# Reading the interface: a nanobody on pyruvate dehydrogenase E2

The target is pyruvate dehydrogenase E2 from Stigmatella aurantiaca, possibly one domain of it: MATRAPGGFVVLALKGTNTRMNVFEVNASDLAGINQLSINAPAGSLVVINIRGASATLSNLGIAMGGGINQKGILYNFVDATTLQASSIGLWGTVLAPYARVTFNNGAWDGGIYAVSMTGTAEGHLNVLRDRAACP

The starting binder is a nanobody, with residues numbered sequentially along the chain: QVQLVESGGGLVQVGGSLRLSCVVSGSFSVLLSMGWYRQAPGKRREMVADIQRDGSTKYAGSVKGRFTISRDNAKKTSYLQMNNVKPEDTGVYYCRLLSFNVYWGQGTQVTVSS

The two are predicted to dock like this:
């Protein structure tokens, strides 16, 4: 479930209660202009975020985890993006962007990135996706 | 546990200057960006200034040319130099740290008097 907070600071909140799998549908445009992505789901569960849109921009965005979920349980599935531009973001989880050229600057990830190509200055920390549900 | 402590707020006369500081303590994996936001009574919290990991900066149009953000990574500190202040700059100023998570300070009051 996605909500926006009042007062000009924009939070996209995803809350799942299923102990096994929680799936969310968002447009890439819904990620533009937010200040925080909040992901709340049970420990040991998998969160799959299906993101639609031909291009995606993630900028100056914080990711908060709650309810017990950690980065090993989070999958960002960019369904159709051919470009993904990320800057000043710390990505908790695994990015699956099979059709995208990724540019990632001034940031970090803790998980994994699967893409056509990746360039930029971001630093990476390997943490393998826990449940590889539908992944190859 | 990451803590952000703002200081330097207070009363300042129109046209004057004030320097805000934000000291970060605690354990976090990376320091990506630091920024300053402000909130006037009855209004939305708005971005004032941001400084990225590579030192590049961004400012709200209303403060460009008057405010300068800087950071000292060794001291885990960001600074907001506020020059030529105006009444509309009155509000609570919040420090923001971007790591993987977003962290906020408690805020410091700035009051611009005519």

Every structure and every statement about binding here comes from computation, not from a laboratory measurement.

## CDR3 and CDR2 against the N60 and N106 loops

Q: In the first mutant, R96Q swaps a charged CDR3 side chain for a shorter, neutral one. R96 hydrogen-bonds to both the side chain and the backbone of the target's N60. I'd welcome your opinion on whether R96Q pushes the predicted affinity of the binder up or down.

A: Up, by prediction, and R96Q joins the incumbent. In the model Q96 makes only a slight contact with the target's F9, and the binder's S33 also loses its hydrogen bond to N60. The contacts therefore don't explain the gain.

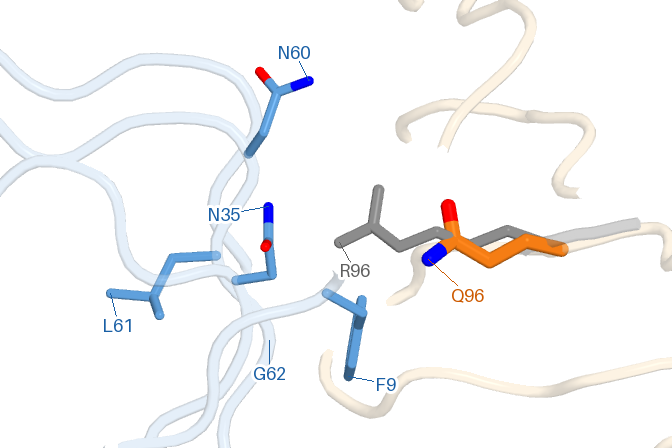
Close-up of R96Q, with the old side chain in gray, the new one in orange and target residues F9, N35, N60, L61 and G62 in blue. These views use one predicted model apiece and draw its polar contacts as dashes; the text goes by what most predictions agree on, which may be fewer bonds.

Q: The next mutant combines D54T in CDR2 with V102L in CDR3. D54 packs against the target's N106 and hydrogen-bonds to it through both side chain and backbone, while V102 packs on F9. Could D54T with V102L weaken the interaction with the target?

A: Yes, the prediction is a much weaker interaction, and the incumbent stays. The model finds no dependable placement for this pair, so it offers no new contacts to read. T54 lacks the negative charge of D54, which may matter, but two substitutions came together and neither can be blamed alone.

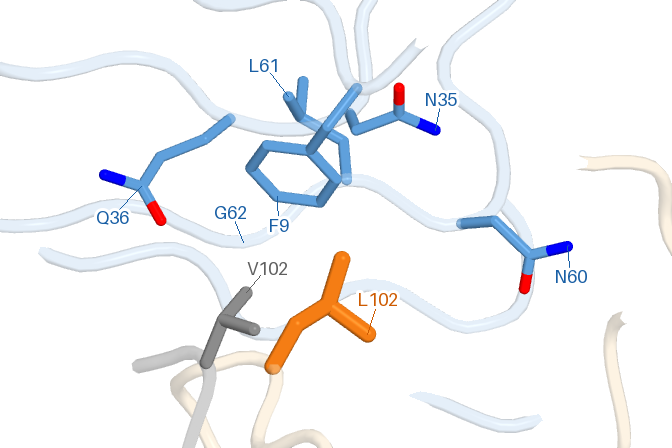
Close-up of V102L, with target residues F9, N35, Q36, N60, L61 and G62.

Q: Now D54G is paired with N101T. D54 holds N106 as before, and N101, in CDR3, hydrogen-bonds to the target's W92. Should D54G with N101T be considered a gain-of-binding variant?

A: No, it is predicted to lose binding, and by a wide margin. The incumbent is unchanged. Again the modelled complex doesn't settle reliably. Glycine has no side chain with which to replace D54's contacts, a plausible contributor, though this mutant can't separate the two substitutions.

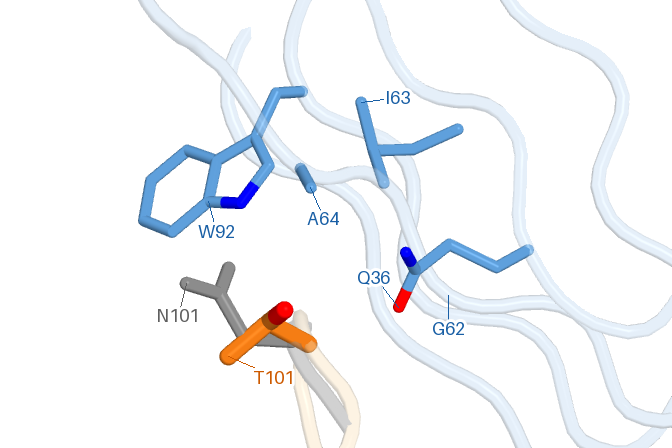
Close-up of N101T, with target residues Q36, G62, I63, A64 and W92.

Q: Here D54L stands alone, putting a greasy side chain where D54 packs on and hydrogen-bonds to N106. Statement: D54L would impair the predicted recognition of the target. True?

A: True, recognition is predicted to be badly impaired, so D54 remains in the incumbent. L54 has no lasting contact with the target. L32 gains a backbone hydrogen bond to N106, but L98 no longer packs on L61. The likely reason is that leucine can't replace the polar contacts D54 makes with N106.

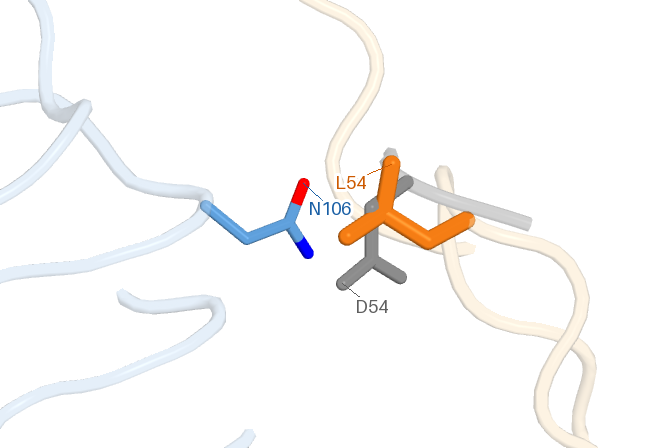
Close-up of D54L, with target residue N106.

Q: Next door in CDR2, R53 packs on N106 and forms a salt bridge with E123, which lies on a target strand. R53S puts a small, neutral side chain there. How's predicted binding affected by R53S?

A: Negatively, and strongly, according to the prediction. The incumbent keeps R53. No trustworthy arrangement of the mutant emerges, so its contacts can't be compared. Serine carries no charge to pair with E123, which probably contributes to the loss.

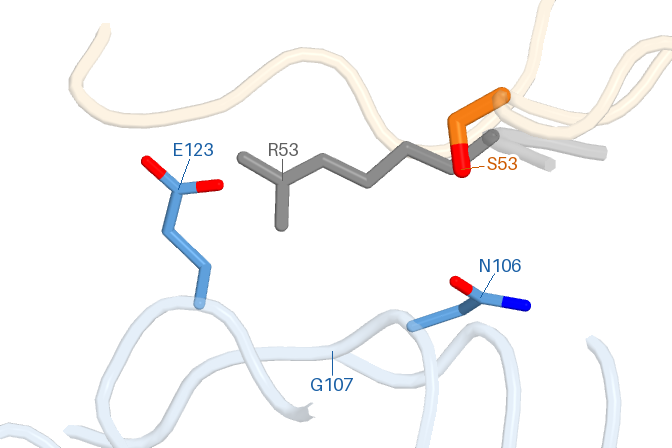
Close-up of R53S, with target residues N106, G107 and E123.

## The W92 strand, the S88 loop and F9

Q: N101T returns, this time without a partner. N101 hydrogen-bonds to W92 in the incumbent. I'd welcome your opinion on whether N101T alone pushes the predicted affinity up or down.

A: Up, the prediction says, and T101 joins Q96 in the incumbent. T101 packs on W92, and its side chain hydrogen-bonds to the backbone of I63. Elsewhere F100 gains packing on H125, while L32 stops packing on I89. Threonine has both a methyl and a hydroxyl group, which may suit this mixed surface. N101T alone evidently doesn't account for the failure of its earlier pairing with D54G.

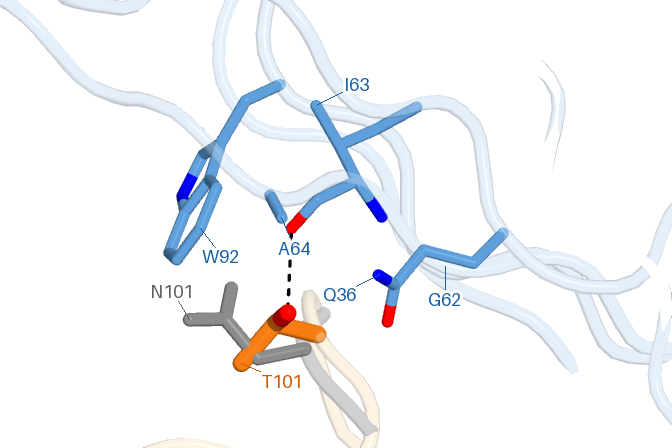
Close-up of N101T as a single substitution, with target residues Q36, G62, I63, A64 and W92.

Q: In CDR2, Q52 hydrogen-bonds to three target residues: S87, S88 and N106. Q52L is similar in size but nonpolar. Could Q52L weaken the interaction with the target?

A: Yes, the model expects it to weaken considerably, and the incumbent keeps Q52. The mutant has no reliable predicted pose. A leucine side chain can't hydrogen-bond, so losing that ability beside three polar residues is the likely problem.

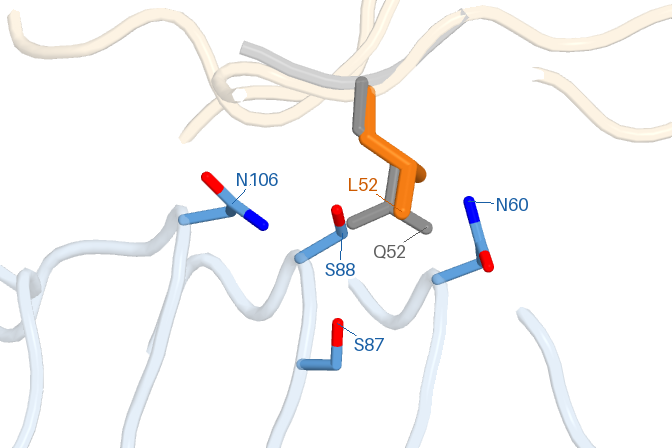
Close-up of Q52L laid onto the earlier design's pose, with target residues N60, S87, S88 and N106.

Q: V102 sits late in CDR3 and packs on F9, in a target loop. V102I makes this side chain slightly larger and keeps it greasy. Should V102I be considered a gain-of-binding variant?

A: No, it is predicted to lose much of its binding, and V102 stays in the incumbent. I102 still packs on F9 and adds G62, while framework residue R44 loses its packing on A5. Those contacts don't account for so large a drop. Extra bulk may be poorly tolerated here, but that is only a guess.

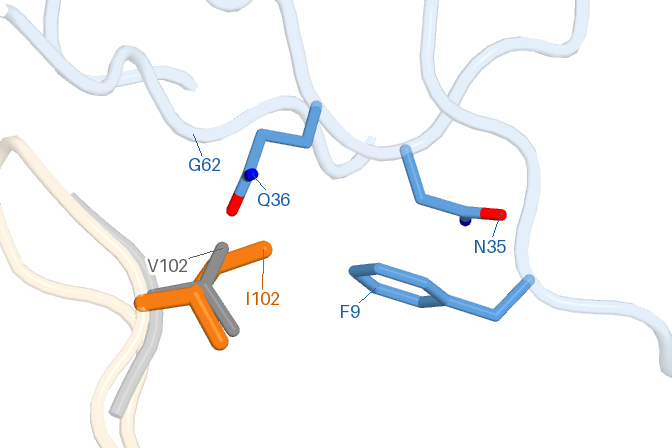
Close-up of V102I, with target residues F9, N35, Q36 and G62.

## F100 among the target's aromatic strands

Q: F100, in CDR3, packs on G90, L91, W92, A108, W109, D110 and H125, and its backbone pairs with that of I63. F100P removes the aromatic ring. Statement: F100P would impair the predicted recognition of the target. True?

A: True, recognition is predicted to be severely impaired. The incumbent holds on to F100. The mutant can't be placed with confidence. Proline lacks both an aromatic ring and a backbone NH, so either loss could contribute.

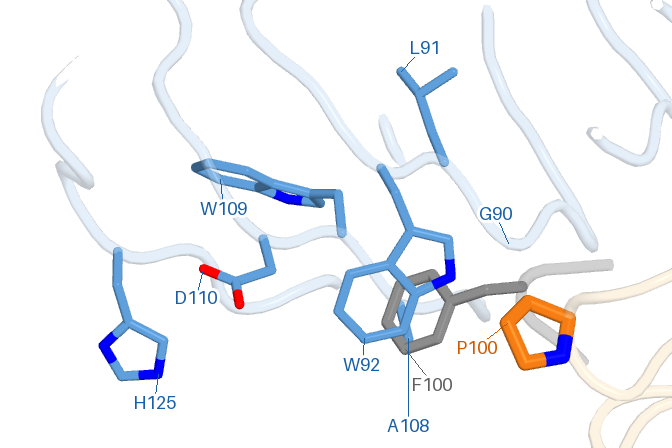
Close-up of F100P, with target residues G90, L91, W92, A108, W109, D110 and H125.

Q: This mutant joins R53K to F100Y. R53 packs on N106 and bridges to E123, while F100 fills the aromatic site just described. Both substitutions are conservative. How's predicted binding affected by R53K with F100Y?

A: Negatively, by prediction, though less drastically than with F100P or R53S. The incumbent stays. Y100 keeps most of the packing and the backbone pairing with I63, and it adds hydrogen bonds to H125 and the backbone of W109. K53, however, has only a faint contact with E123. That weakened charge contact may outweigh the gains, but the two effects aren't separated.

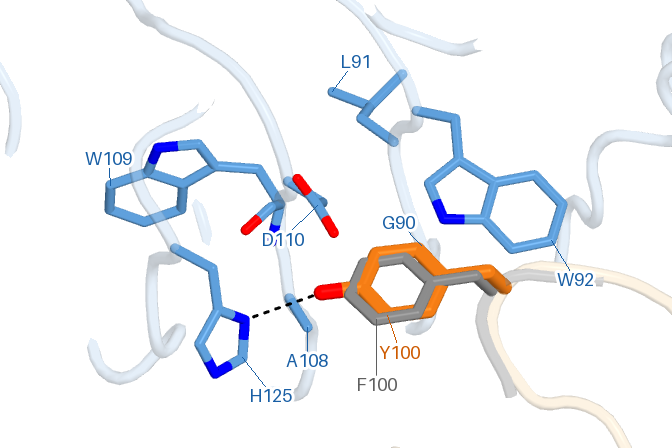
Close-up of F100Y, with target residues G90, L91, W92, A108, W109, D110 and H125.

## CDR1 and CDR2 beside N60, S88 and N106

Q: S33L in CDR1 comes with Q52E in CDR2. S33 has only a marginal contact with N60 and S88, whereas Q52 hydrogen-bonds to S87, S88 and N106. I'd welcome your opinion on whether S33L with Q52E pushes the predicted affinity up or down.

A: Up, by prediction, and both substitutions enter the incumbent. L33 packs on N60 and S88. E52 keeps all three hydrogen bonds and adds packing on S88 and N106. D50 loses a hydrogen bond to N60, and F100 loses H125. The fuller contacts probably help, but the credit can't be divided between the two.

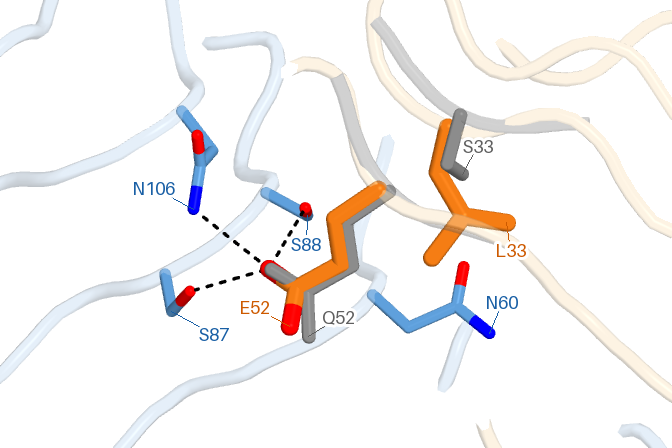
Close-up of S33L and Q52E, with target residues N60, S87, S88 and N106.

Q: V30, in CDR1, packs on A108 of a target strand. V30I adds a little greasy bulk. Could V30I weaken the interaction with the target?

A: Unlikely; predicted binding stays about the same, and the incumbent keeps V30. I30 packs on E123 instead of A108. One modest contact replaces another, which fits the flat result.

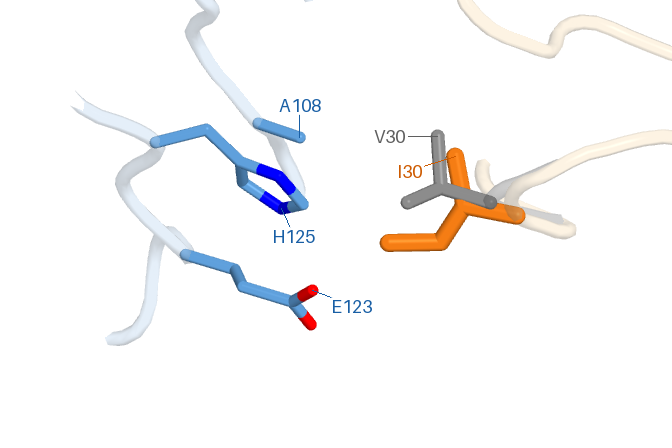
Close-up of V30I, with target residues A108, E123 and H125.

Q: E52 now hydrogen-bonds to S87, S88 and N106 and packs on the last two. E52Y trades its charge for a large aromatic ring. Should E52Y be considered a gain-of-binding variant?

A: No, it is predicted to lose binding, and E52 remains. Y52 packs on N60 and S88 and hydrogen-bonds to N60, but the links to S87 and N106 disappear. D54 also loses its backbone hydrogen bond to N106, and both L33 and L98 stop packing on S88. The ring's size may disturb this crowded patch.

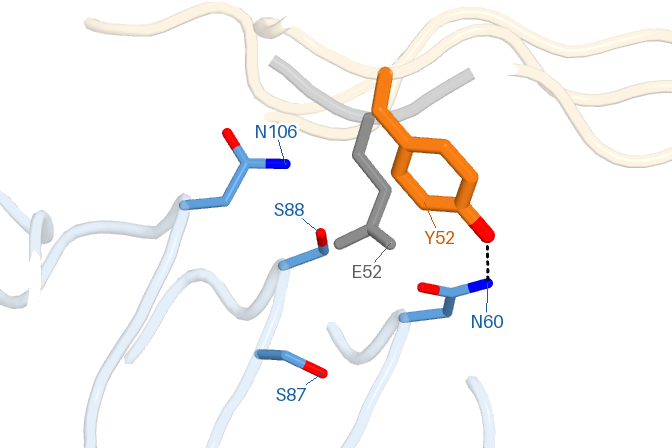
Close-up of E52Y, with target residues N60, S87, S88 and N106.

Q: L33Y is combined with T101L. L33 packs on N60 and S88; T101 packs on W92 and hydrogen-bonds to the backbone of I63. Statement: L33Y with T101L would impair the predicted recognition of the target. True?

A: True, a large impairment is predicted, and the incumbent is retained. The model yields no settled complex. L101 can't make T101's side-chain hydrogen bond, a possible factor, but the share due to L33Y is unknown.

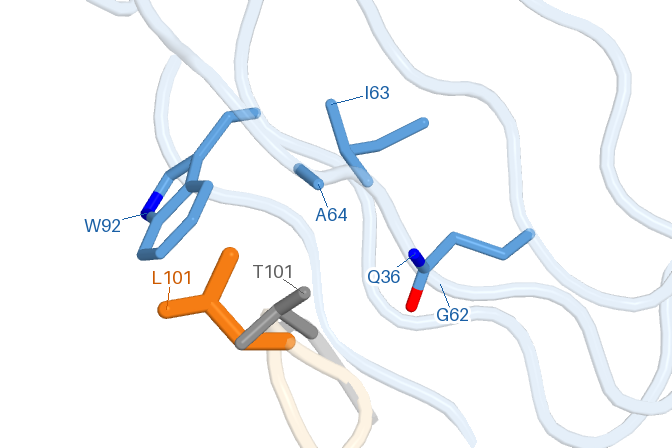
Close-up of T101L laid onto the earlier design's pose, with target residues Q36, G62, I63, A64 and W92.

Q: E52D keeps the negative charge but shortens the side chain that reaches S87, S88 and N106. How's predicted binding affected by E52D?

A: Negatively, the prediction says, so E52 stays. D52 hydrogen-bonds only to N106, and D54 loses its backbone hydrogen bond to the same residue. The shorter side chain probably reaches too little of the target: charge alone isn't enough here.

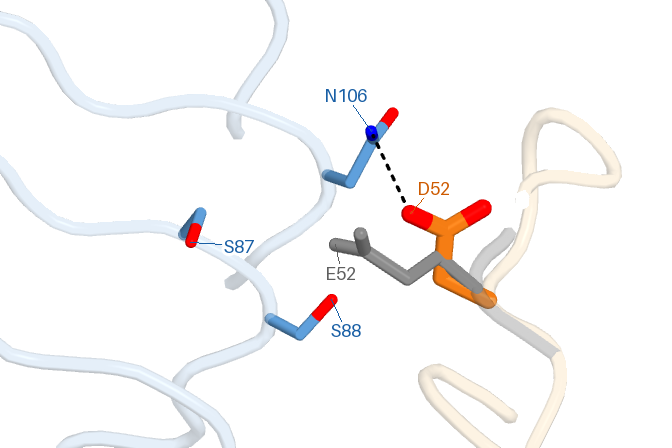
Close-up of E52D, with target residues S87, S88 and N106.

## CDR3 at G90 and CDR1 at E123

Q: S99P and F100N change neighbors in CDR3. S99 has only a glancing contact with G90, while F100 packs broadly from G90 to D110 and pairs with the backbone of I63. I'd welcome your opinion on whether S99P with F100N pushes the predicted affinity up or down.

A: Down, and far down, by prediction. The incumbent is unchanged. No dependable pose survives. N100 is smaller and has no aromatic ring to fill F100's place, a likely contributor, though S99P is never tested separately.

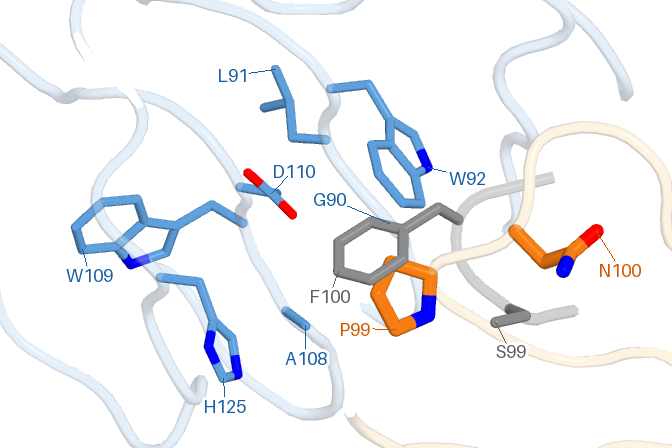
Close-up of S99P and F100N, with target residues G90, L91, W92, A108, W109, D110 and H125.

Q: V30K places a positive charge in CDR1, near the target's E123. V30 itself packs on A108. Could V30K weaken the interaction with the target?

A: Yes, it likely weakens it, according to the prediction, and V30 stays. K30 packs on A108 and E123 and forms a salt bridge with E123. L32 and D50 gain contacts too, yet E52 loses its hydrogen bonds to S87 and N106. The new charge pair apparently doesn't repay what is lost nearby.

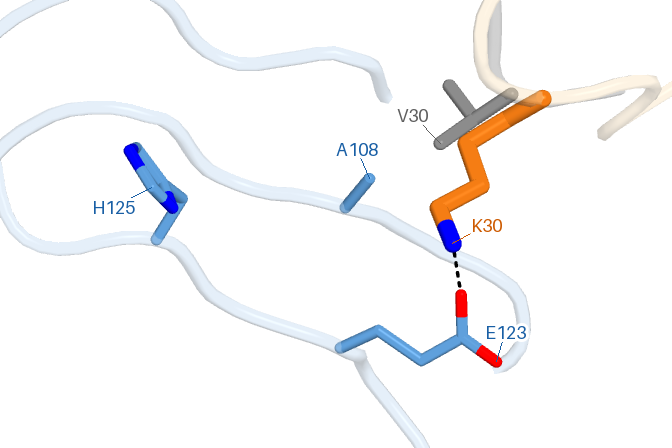
Close-up of V30K, with target residues A108, E123 and H125.

## The finished design

The overall best is the incumbent carrying R96Q, N101T, S33L and Q52E. It is predicted to bind far better than the starting design, with a confidently modelled interface: QVQLVESGGGLVQVGGSLRLSCVVSGSFSVLLLMGWYRQAPGKRREMVADIERDGSTKYAGSVKGRFTISRDNAKKTSYLQMNNVKPEDTGVYYCQLLSFTVYWGQGTQVTVSS

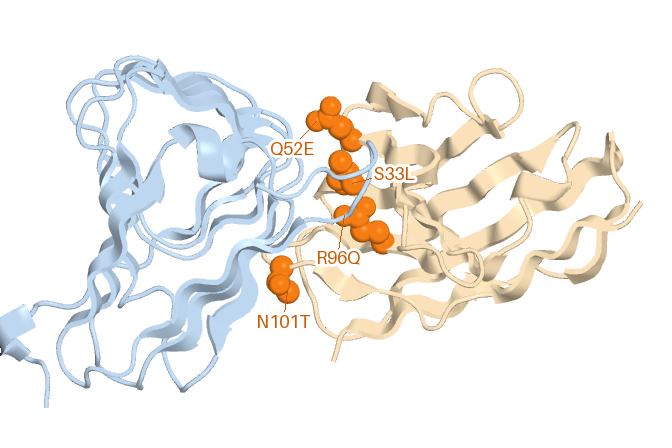
The whole final complex, with the target in pale blue, the binder in pale orange and the side chains that differ from the start as orange spheres.

## What this target wants from a binder

The predictions favor an aromatic residue at position 100, where F100 covers the surface from G90 to D110. Proline fares very badly there; asparagine also fails, but alongside S99P. Tyrosine keeps most of the contacts, yet its own effect is hidden by R53K.

At the N106 loop they favor the acid D54, since leucine alone is costly. Beside it, R53 suits E123: serine is a poor substitute, and lysine looks doubtful, though it was tried only with F100Y. Position 52 wants a side chain that is both polar and long enough for S87, S88 and N106. Glutamate serves well together with L33, while leucine, tyrosine and aspartate are all disfavored.

Threonine is favored at 101, against W92 and I63, and valine at 102, against F9, where even isoleucine is predicted to be harmful. Glutamine is preferred to arginine at 96, for reasons the contacts leave open. At 30, valine and isoleucine are nearly interchangeable, but lysine is not. The broader caution is that a new contact, even a salt bridge, is no advantage if it disturbs the contacts around it.